Researcher: The target is a rhodanese domain-containing protein from Gammaproteobacteria.

Target sequence: MKTADQLILDAKQHIQEISVKDFHKIWTTNNDLILIDVREPEEYQEASIDRSVNFPRGLLEMKIAQHPLVNHHCDEDISLKELSQKDIYIICKTGGRSALATLSLQKMGFTKLFSVQGGIQTWLNENLPIN

Starting minibinder: GELSEEELREEMIEILKFIRKMLRKLQGEAWYRMLETEDGEEKEFYREMWIILSEMIFEVNQMIEELR

The predicted pose of the binder on its target:
Amino acid sequence: MKTADQLILDAKQHIQEISVKDFHKIWTTNNDLILIDVREPEEYQEASIDRSVNFPRGLLEMKIAQHPLVNHHCDEDISLKELSQKDIYIICKTGGRSALATLSLQKMGFTKLFSVQGGIQTWLNENLPIN
Amino acid sequence: GELSEEELREEMIEILKFIRKMLRKLQGEAWYRMLETEDGEEKEFYREMWIILSEMIFEVNQMIEELR
Repeated sequence: MKTADQLILDAKQHIQEISVKDFHKIWTTNNDLILIDVREPEEYQEASIDRSVNFPRGLLEMKIAQHPLVNHHCDEDISLKELSQKDIYIICKTGGRSALATLSLQKMGFTKLFSVQGGIQTWLNENLPIN
Repeated sequence: GELSEEELREEMIEILKFIRKMLRKLQGEAWYRMLETEDGEEKEFYREMWIILSEMIFEVNQMIEELR
């Protein structure tokens, strides 16, 4: 049997990660990136990074094609193909859920994915702008 | 009273932060309405609103950074 921590460590061996500091730097200078927050809606409503979209981890794969940048196509396959051309950053509270989510999206065929290490908790600890 | 250049800059930053807070509230509302509405024209309206608000928030962030 694997613990949740062991599963997350395994996932991290197969994904790309970015620090909160490095992510904040690119997020402030580039509006062509996608940030998806996979926390629960209540967590997102209390505090969230601007211009992000909330798809709870349990719904992510089913909902990701509904992202506003691509949610104007009748065909979901077209939406997914357009979305896959963007750099996509995944964030949660501490980096665990986002690592698992990143691995799952890779299985859908996304290749430009980054999990934000340390999540919203590290973002808050570094006093970065949040709403 | 008269404010120093630094005090005026700080007041402008606080005003911009307030505007950003309002824009974020509007963007959140546009997001939920986009998901909830069944009408295609209304859904497209809220999608476009979300995108415009994203651009506005980005610009406000740039203005704040330039004042710092």

Modeller: Every structure and outcome here is predicted; none is measured.

Researcher: The first trial makes Y32N and R47Q in the binder. Does it become less sticky?

Modeller: Yes, far less sticky by prediction. Y32 hydrogen-bonds to target Q45, while R47 lies against target P68, N71 and H72, hydrogen-bonding to H72 and the P68 backbone. The variant cannot be placed reliably, and either substitution could be responsible.

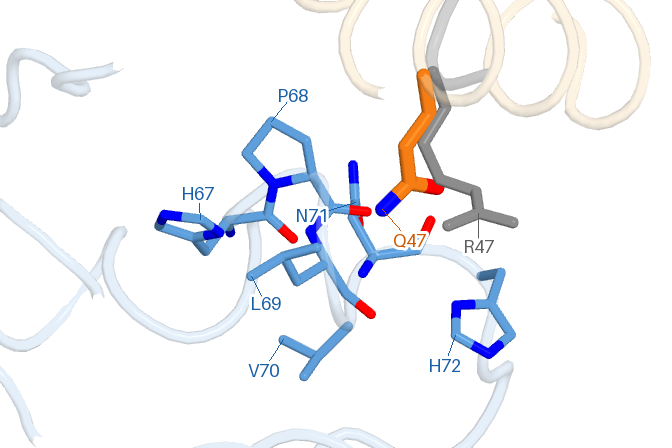
R47Q is overlaid on the earlier pose beside target H67 to H72, with the old side chain gray, the new orange and target residues blue. Here and below, any dashes link polar atoms that lie close in one sampled model; the discussion ignores those that don't recur across predictions.

Researcher: Is Y32L with I57V affinity-enhancing, reducing or neutral?

Modeller: Strongly reducing, as modelled. Leucine lacks tyrosine's hydroxyl for bonding to target Q45, and valine shortens a side chain resting on target D50 and R51. Either might matter, but the new contacts are uncertain.

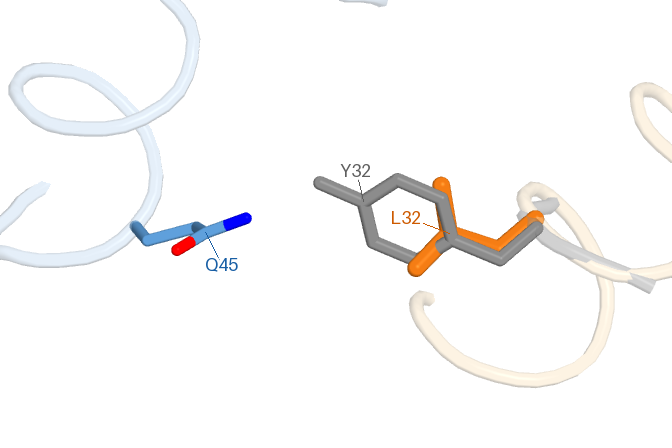
Y32L is overlaid on the earlier pose near target Q45.

Researcher: Do R24K, Q27R, W31Y and S54K make the binder stickier?

Modeller: No, it is predicted to be much less sticky. R24 hydrogen-bonds to target S48 and the I49 backbone, W31 covers target V53, F55 and P68, and S54 meets target R51, which binder Q27 grazes. No dependable arrangement emerges, and the effects cannot be separated.

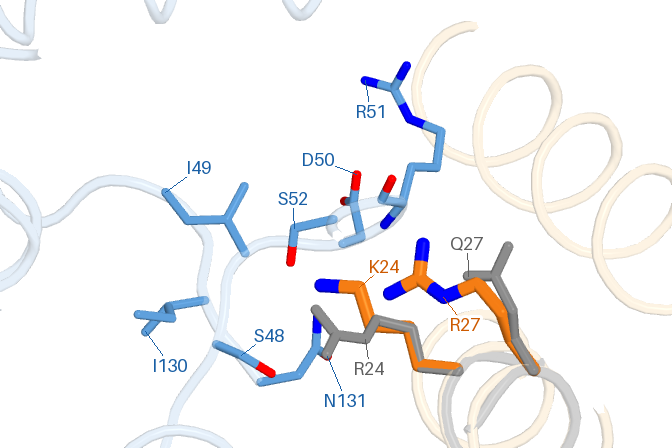
R24K and Q27R are overlaid on the earlier pose near target S48, R51 and N131.

Researcher: Is S54N bad news for binding?

Modeller: No, predicted binding is about the same. Asparagine stays against target R51 and adds a hydrogen bond to target N31, but binder R47 loses its bond to target H72, perhaps offsetting that. The starting design remains the running best.

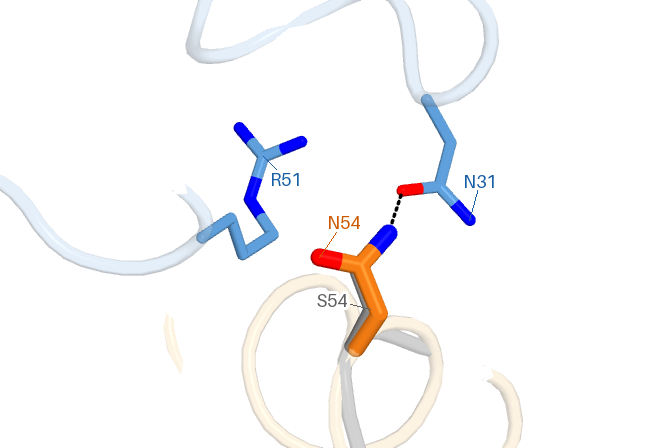
S54N is shown with target N31 and R51.

Researcher: Is F58H a gain, a loss or neutral?

Modeller: A large predicted loss. F58, on the binder's second helix, nestles against target T29, N30, N31 and R51. The histidine variant has no trustworthy placement. Even polar residues offer carbon surfaces for packing, and phenylalanine may fit these better than a smaller, more polar ring.

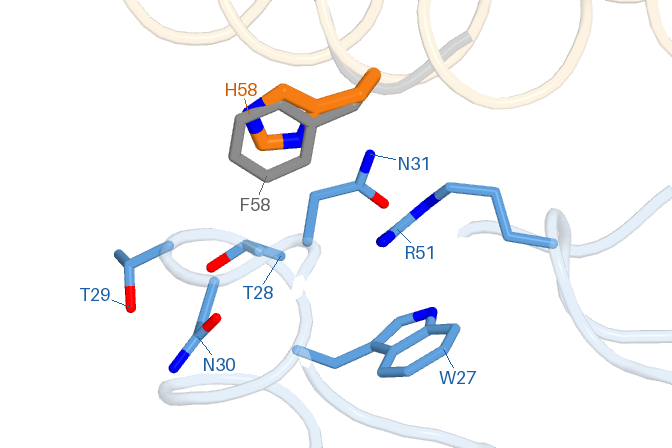
F58H is overlaid on the earlier pose near target T29, N30, N31 and R51.

Researcher: With R24Q and R47I, does stickiness fall?

Modeller: Yes, computed stickiness falls sharply. The arginines hydrogen-bond to separate target loops, around S48 and H72. The shorter, uncharged replacements may be unable to do the same, though their contacts are unresolved.

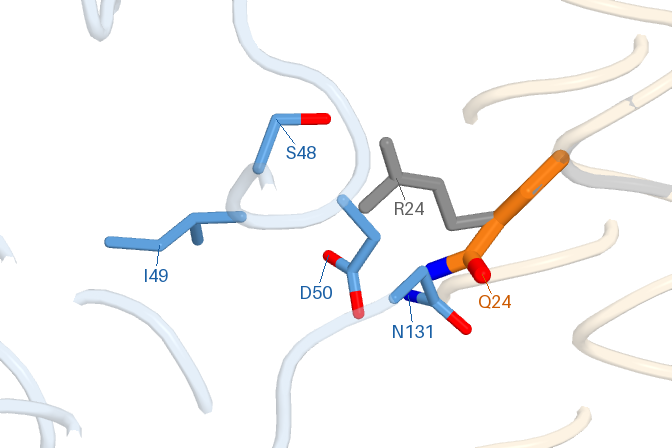
R24Q is overlaid on the earlier pose near target S48, I49, D50 and N131.

Researcher: How would you categorise R47E with F58E?

Modeller: Strongly affinity-reducing, in the prediction. One reverses the charge facing target P68 and H72; the other puts a carboxylate in place of the ring against target T29 to N31. Both plausibly disturb packing, but there is no reliable complex to inspect.

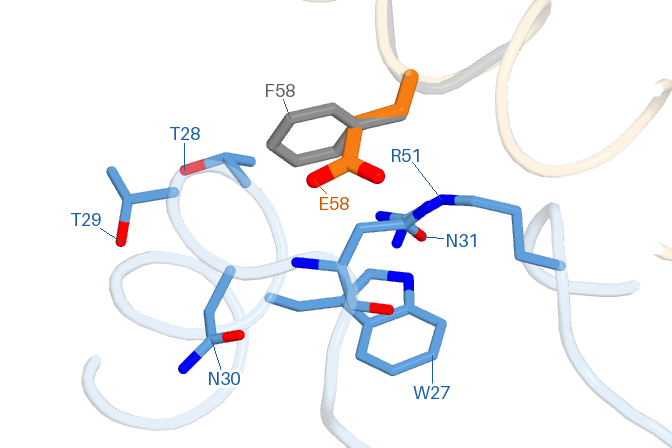
F58E is overlaid on the earlier pose near target T29 to N31 and R51.

Researcher: Do F58V and Q62H make it stickier?

Modeller: No, it is expected to be far less sticky. Binder Q62 only brushes target T28, whereas F58 is well packed. The variant's position is unclear; given F58H, I suspect the missing ring, although this trial does not isolate it.

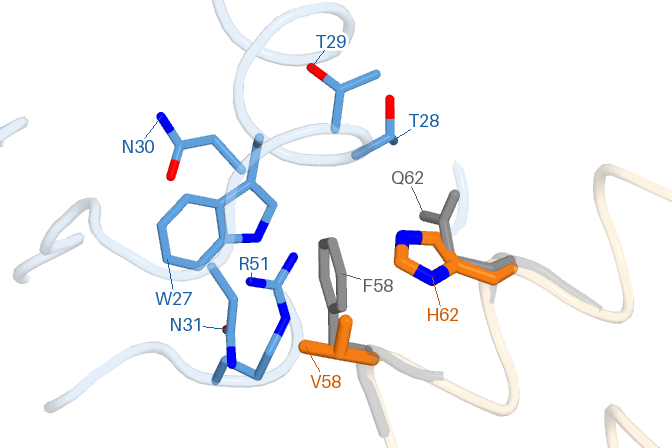
F58V and Q62H are overlaid on the earlier pose near target W27 to N31.

Researcher: Are G28Q and L35I bad news for binding?

Modeller: No, good news: predicted binding rises, making this the running best. On the first helix, G28 has no lasting target contact, while glutamine reaches out to hydrogen-bond with target S48. Residue 35 skims target Q66 either way. The new bond is a plausible explanation, but neither substitution is tested alone.

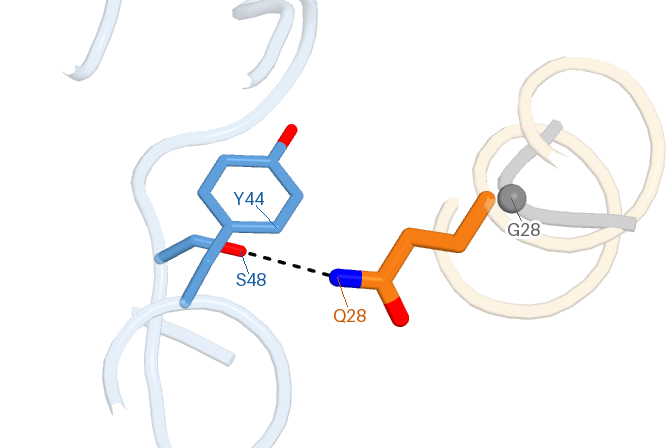
G28Q is shown with target Y44 and S48.

Researcher: On that design, are R24G, Q28F, I57N and F58E a gain, a loss or neutral?

Modeller: A large computed loss. They remove the side chains at 24 and 28 that hydrogen-bond to target S48, and the hydrophobic ones at 57 and 58 around target R51. No convincing placement shows what replaces those contacts.

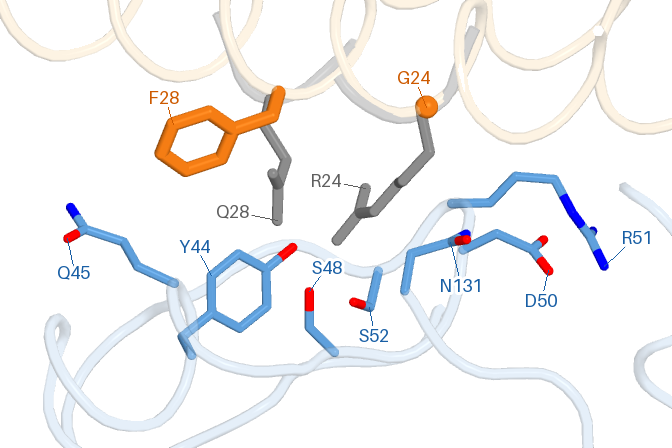
R24G and Q28F are overlaid on the earlier pose near target Y44, S48 and N131.

Researcher: With R24S alone, does the binder become less sticky?

Modeller: No, it is predicted to be stickier, and R24S joins the running best. Arginine's hydrogen bonds to target Y44, S48, S52 and the I49 backbone give way to serine's bond with target N131. Binder Q28 now leans on target Y44, and binder W50 on target L69. Perhaps the smaller residue lets the helices settle better. Despite its contacts, arginine is dispensable in this design.

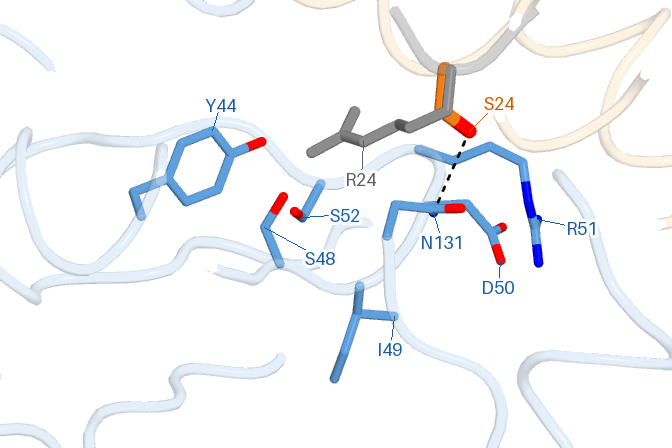
R24S is shown with target Y44, S48, S52 and N131.

Researcher: Which category fits S24N, Y32R, M34A and S54Q?

Modeller: Affinity-reducing, as modelled. Residues 24 and 54 still touch the target but lose their hydrogen bonds to its N131 and N31, respectively. A34 gives up methionine's packing against target P68 and N71, and R32 loses tyrosine's faint contacts. Together these may outweigh binder R47 regaining its bond to target H72.

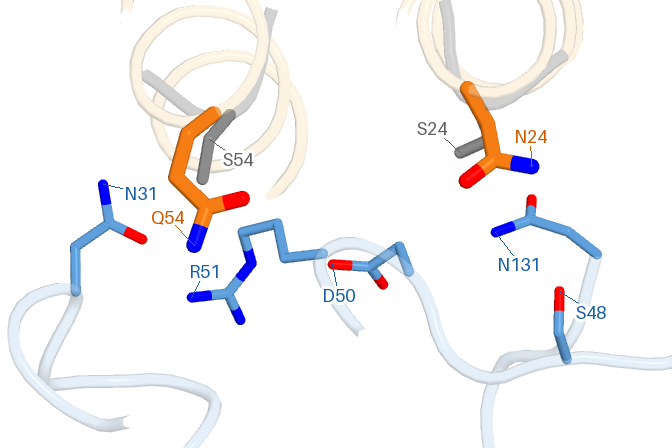
S24N and S54Q are shown with target N31, R51 and N131.

Researcher: Do W31A, M34S, S54N and E55G make it stickier?

Modeller: Yes, stickier by prediction, and all four enter the running best. A31 gives up most of tryptophan's contact with target V53, F55 and P68, while S34 trades methionine's packing for side-chain and backbone hydrogen bonds to target N71. N54 keeps the bond serine now makes to target N31, which binder residue 55 grazes before and after.

Elsewhere, binder I35 settles on target F55, binder E36 forms a salt bridge with target K63, and binder K43 hydrogen-bonds to target Q66. Less bulk may let these neighbours engage, but no single substitution can take the credit.

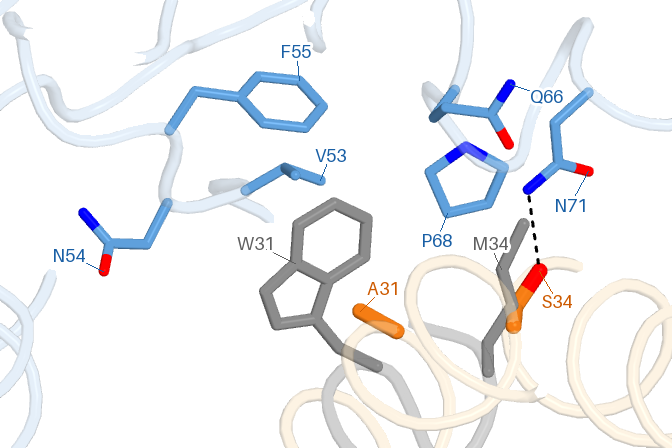
W31A and M34S are shown with target V53, F55, P68 and N71.

Researcher: Are E36D, E44S, I51H and F58L bad news?

Modeller: Yes, predicted binding suffers badly. D36 keeps the salt bridge, S44 loses a marginal contact with target H72, and H51 gains contacts with target P68 and L69. However, L58 no longer reaches target N30, binder R47 loses hydrogen bonds to target P68 and H72, and binder Q62 loses its bond to target T28. Those losses probably dominate.

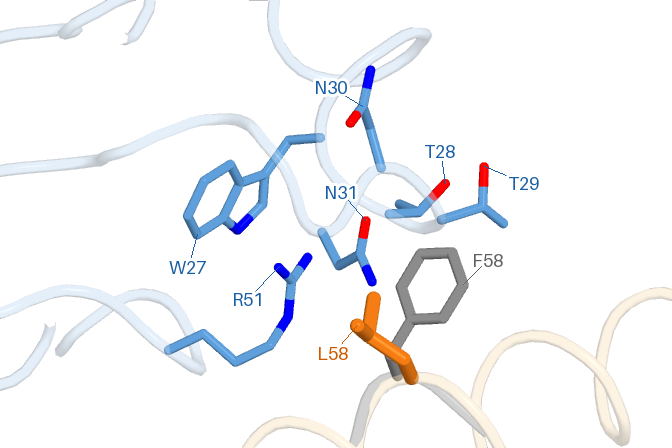
F58L is shown with target T29, N30, N31 and R51.

Researcher: Gain, loss or neutral for Q27L, I35Y, N54Y and F58Y?

Modeller: A large modelled loss. L27 engages target R51 more fully, and Y35 keeps isoleucine's partners. Y54 reaches target W27 and hydrogen-bonds to the target's L33 backbone instead of N31. Y58 loses target T29, and binder K43 loses its bond to target Q66. These mixed changes do not readily explain so large a drop.

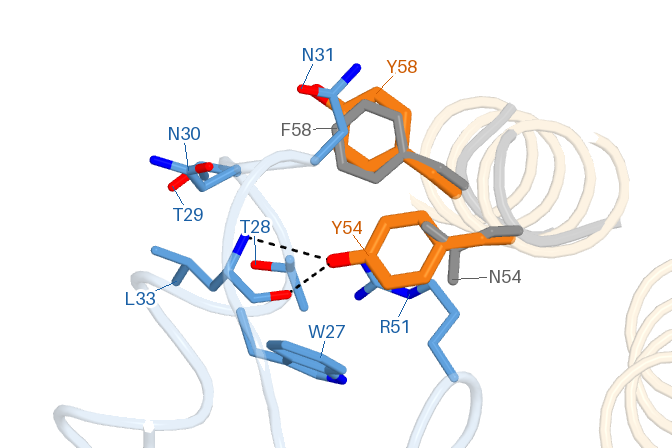
F58Y and N54Y are shown with target W27, T29, N31, L33 and R51.

Researcher: With A31L, E36I, R47Q and I51F, is it less sticky?

Modeller: Yes, far less, by prediction. L31 adds packing against target V53 and P68, F51 against target P68 and L69, and binder R20 picks up target D50 and N131. But I36 loses the salt bridge, and Q47 exchanges arginine's bonds to target P68, L69 and H72 for the target's N71 backbone. Binder Q28 and S34 also lose hydrogen bonds. Extra packing apparently cannot replace these polar links.

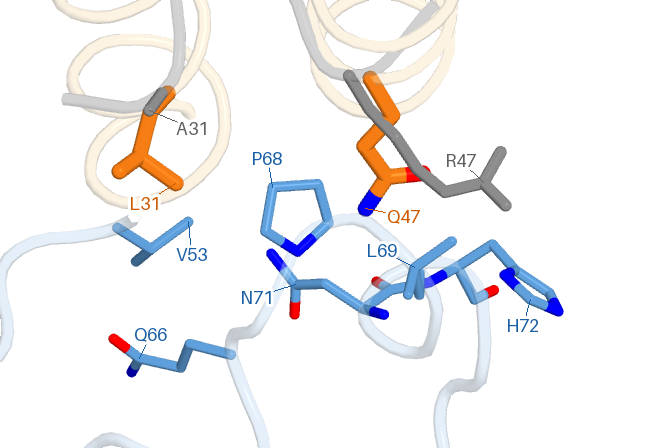
R47Q and A31L are shown with target V53, P68, L69, N71 and H72.

Researcher: Which design is best overall?

Modeller: The one carrying R24S, G28Q, W31A, M34S, L35I, S54N and E55G. It is predicted to bind far better than the start, with a confidently modelled interface.

Final sequence: GELSEEELREEMIEILKFIRKMLSKLQQEAAYRSIETEDGEEKEFYREMWIILNGMIFEVNQMIEELR

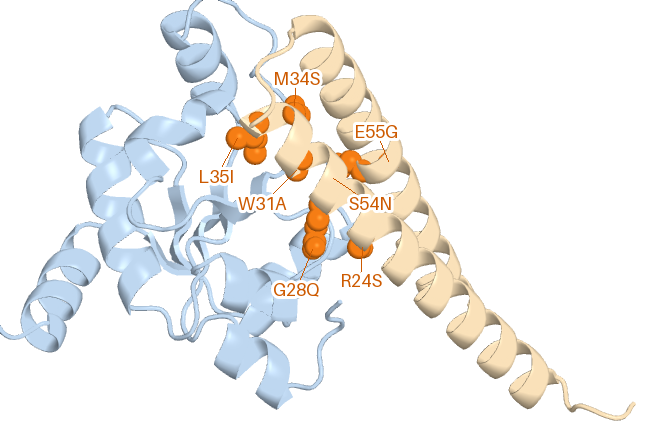
The final complex shows the target in pale blue, the binder in pale orange and side chains changed from the start as orange spheres.

Researcher: What does this target want from a binder?

Modeller: On the first helix, the predictions favor small polar residues at 24 and 34 for target N131 and N71, glutamine at 28 for target Y44 and S48, a hydrophobic residue at 35 for target F55, and an acid at 36 for target K63. Position 31 can be small.

On the second helix, they favor hydrophobic packing: W50 on target V53 and H67 to L69, I57 on target D50 and R51, and F58 on target T29 to N31 and R51. Around these, R47 hydrogen-bonds to the target's P68 to H72 loop, while K43, N54, N61 and Q62 bond to target Q66, N31, D50 and T28, respectively.

The predictions argue against replacing F58 or R47, or trading polar links for hydrophobic bulk. Every variant altering either residue fares far worse, though only F58H shows this in isolation.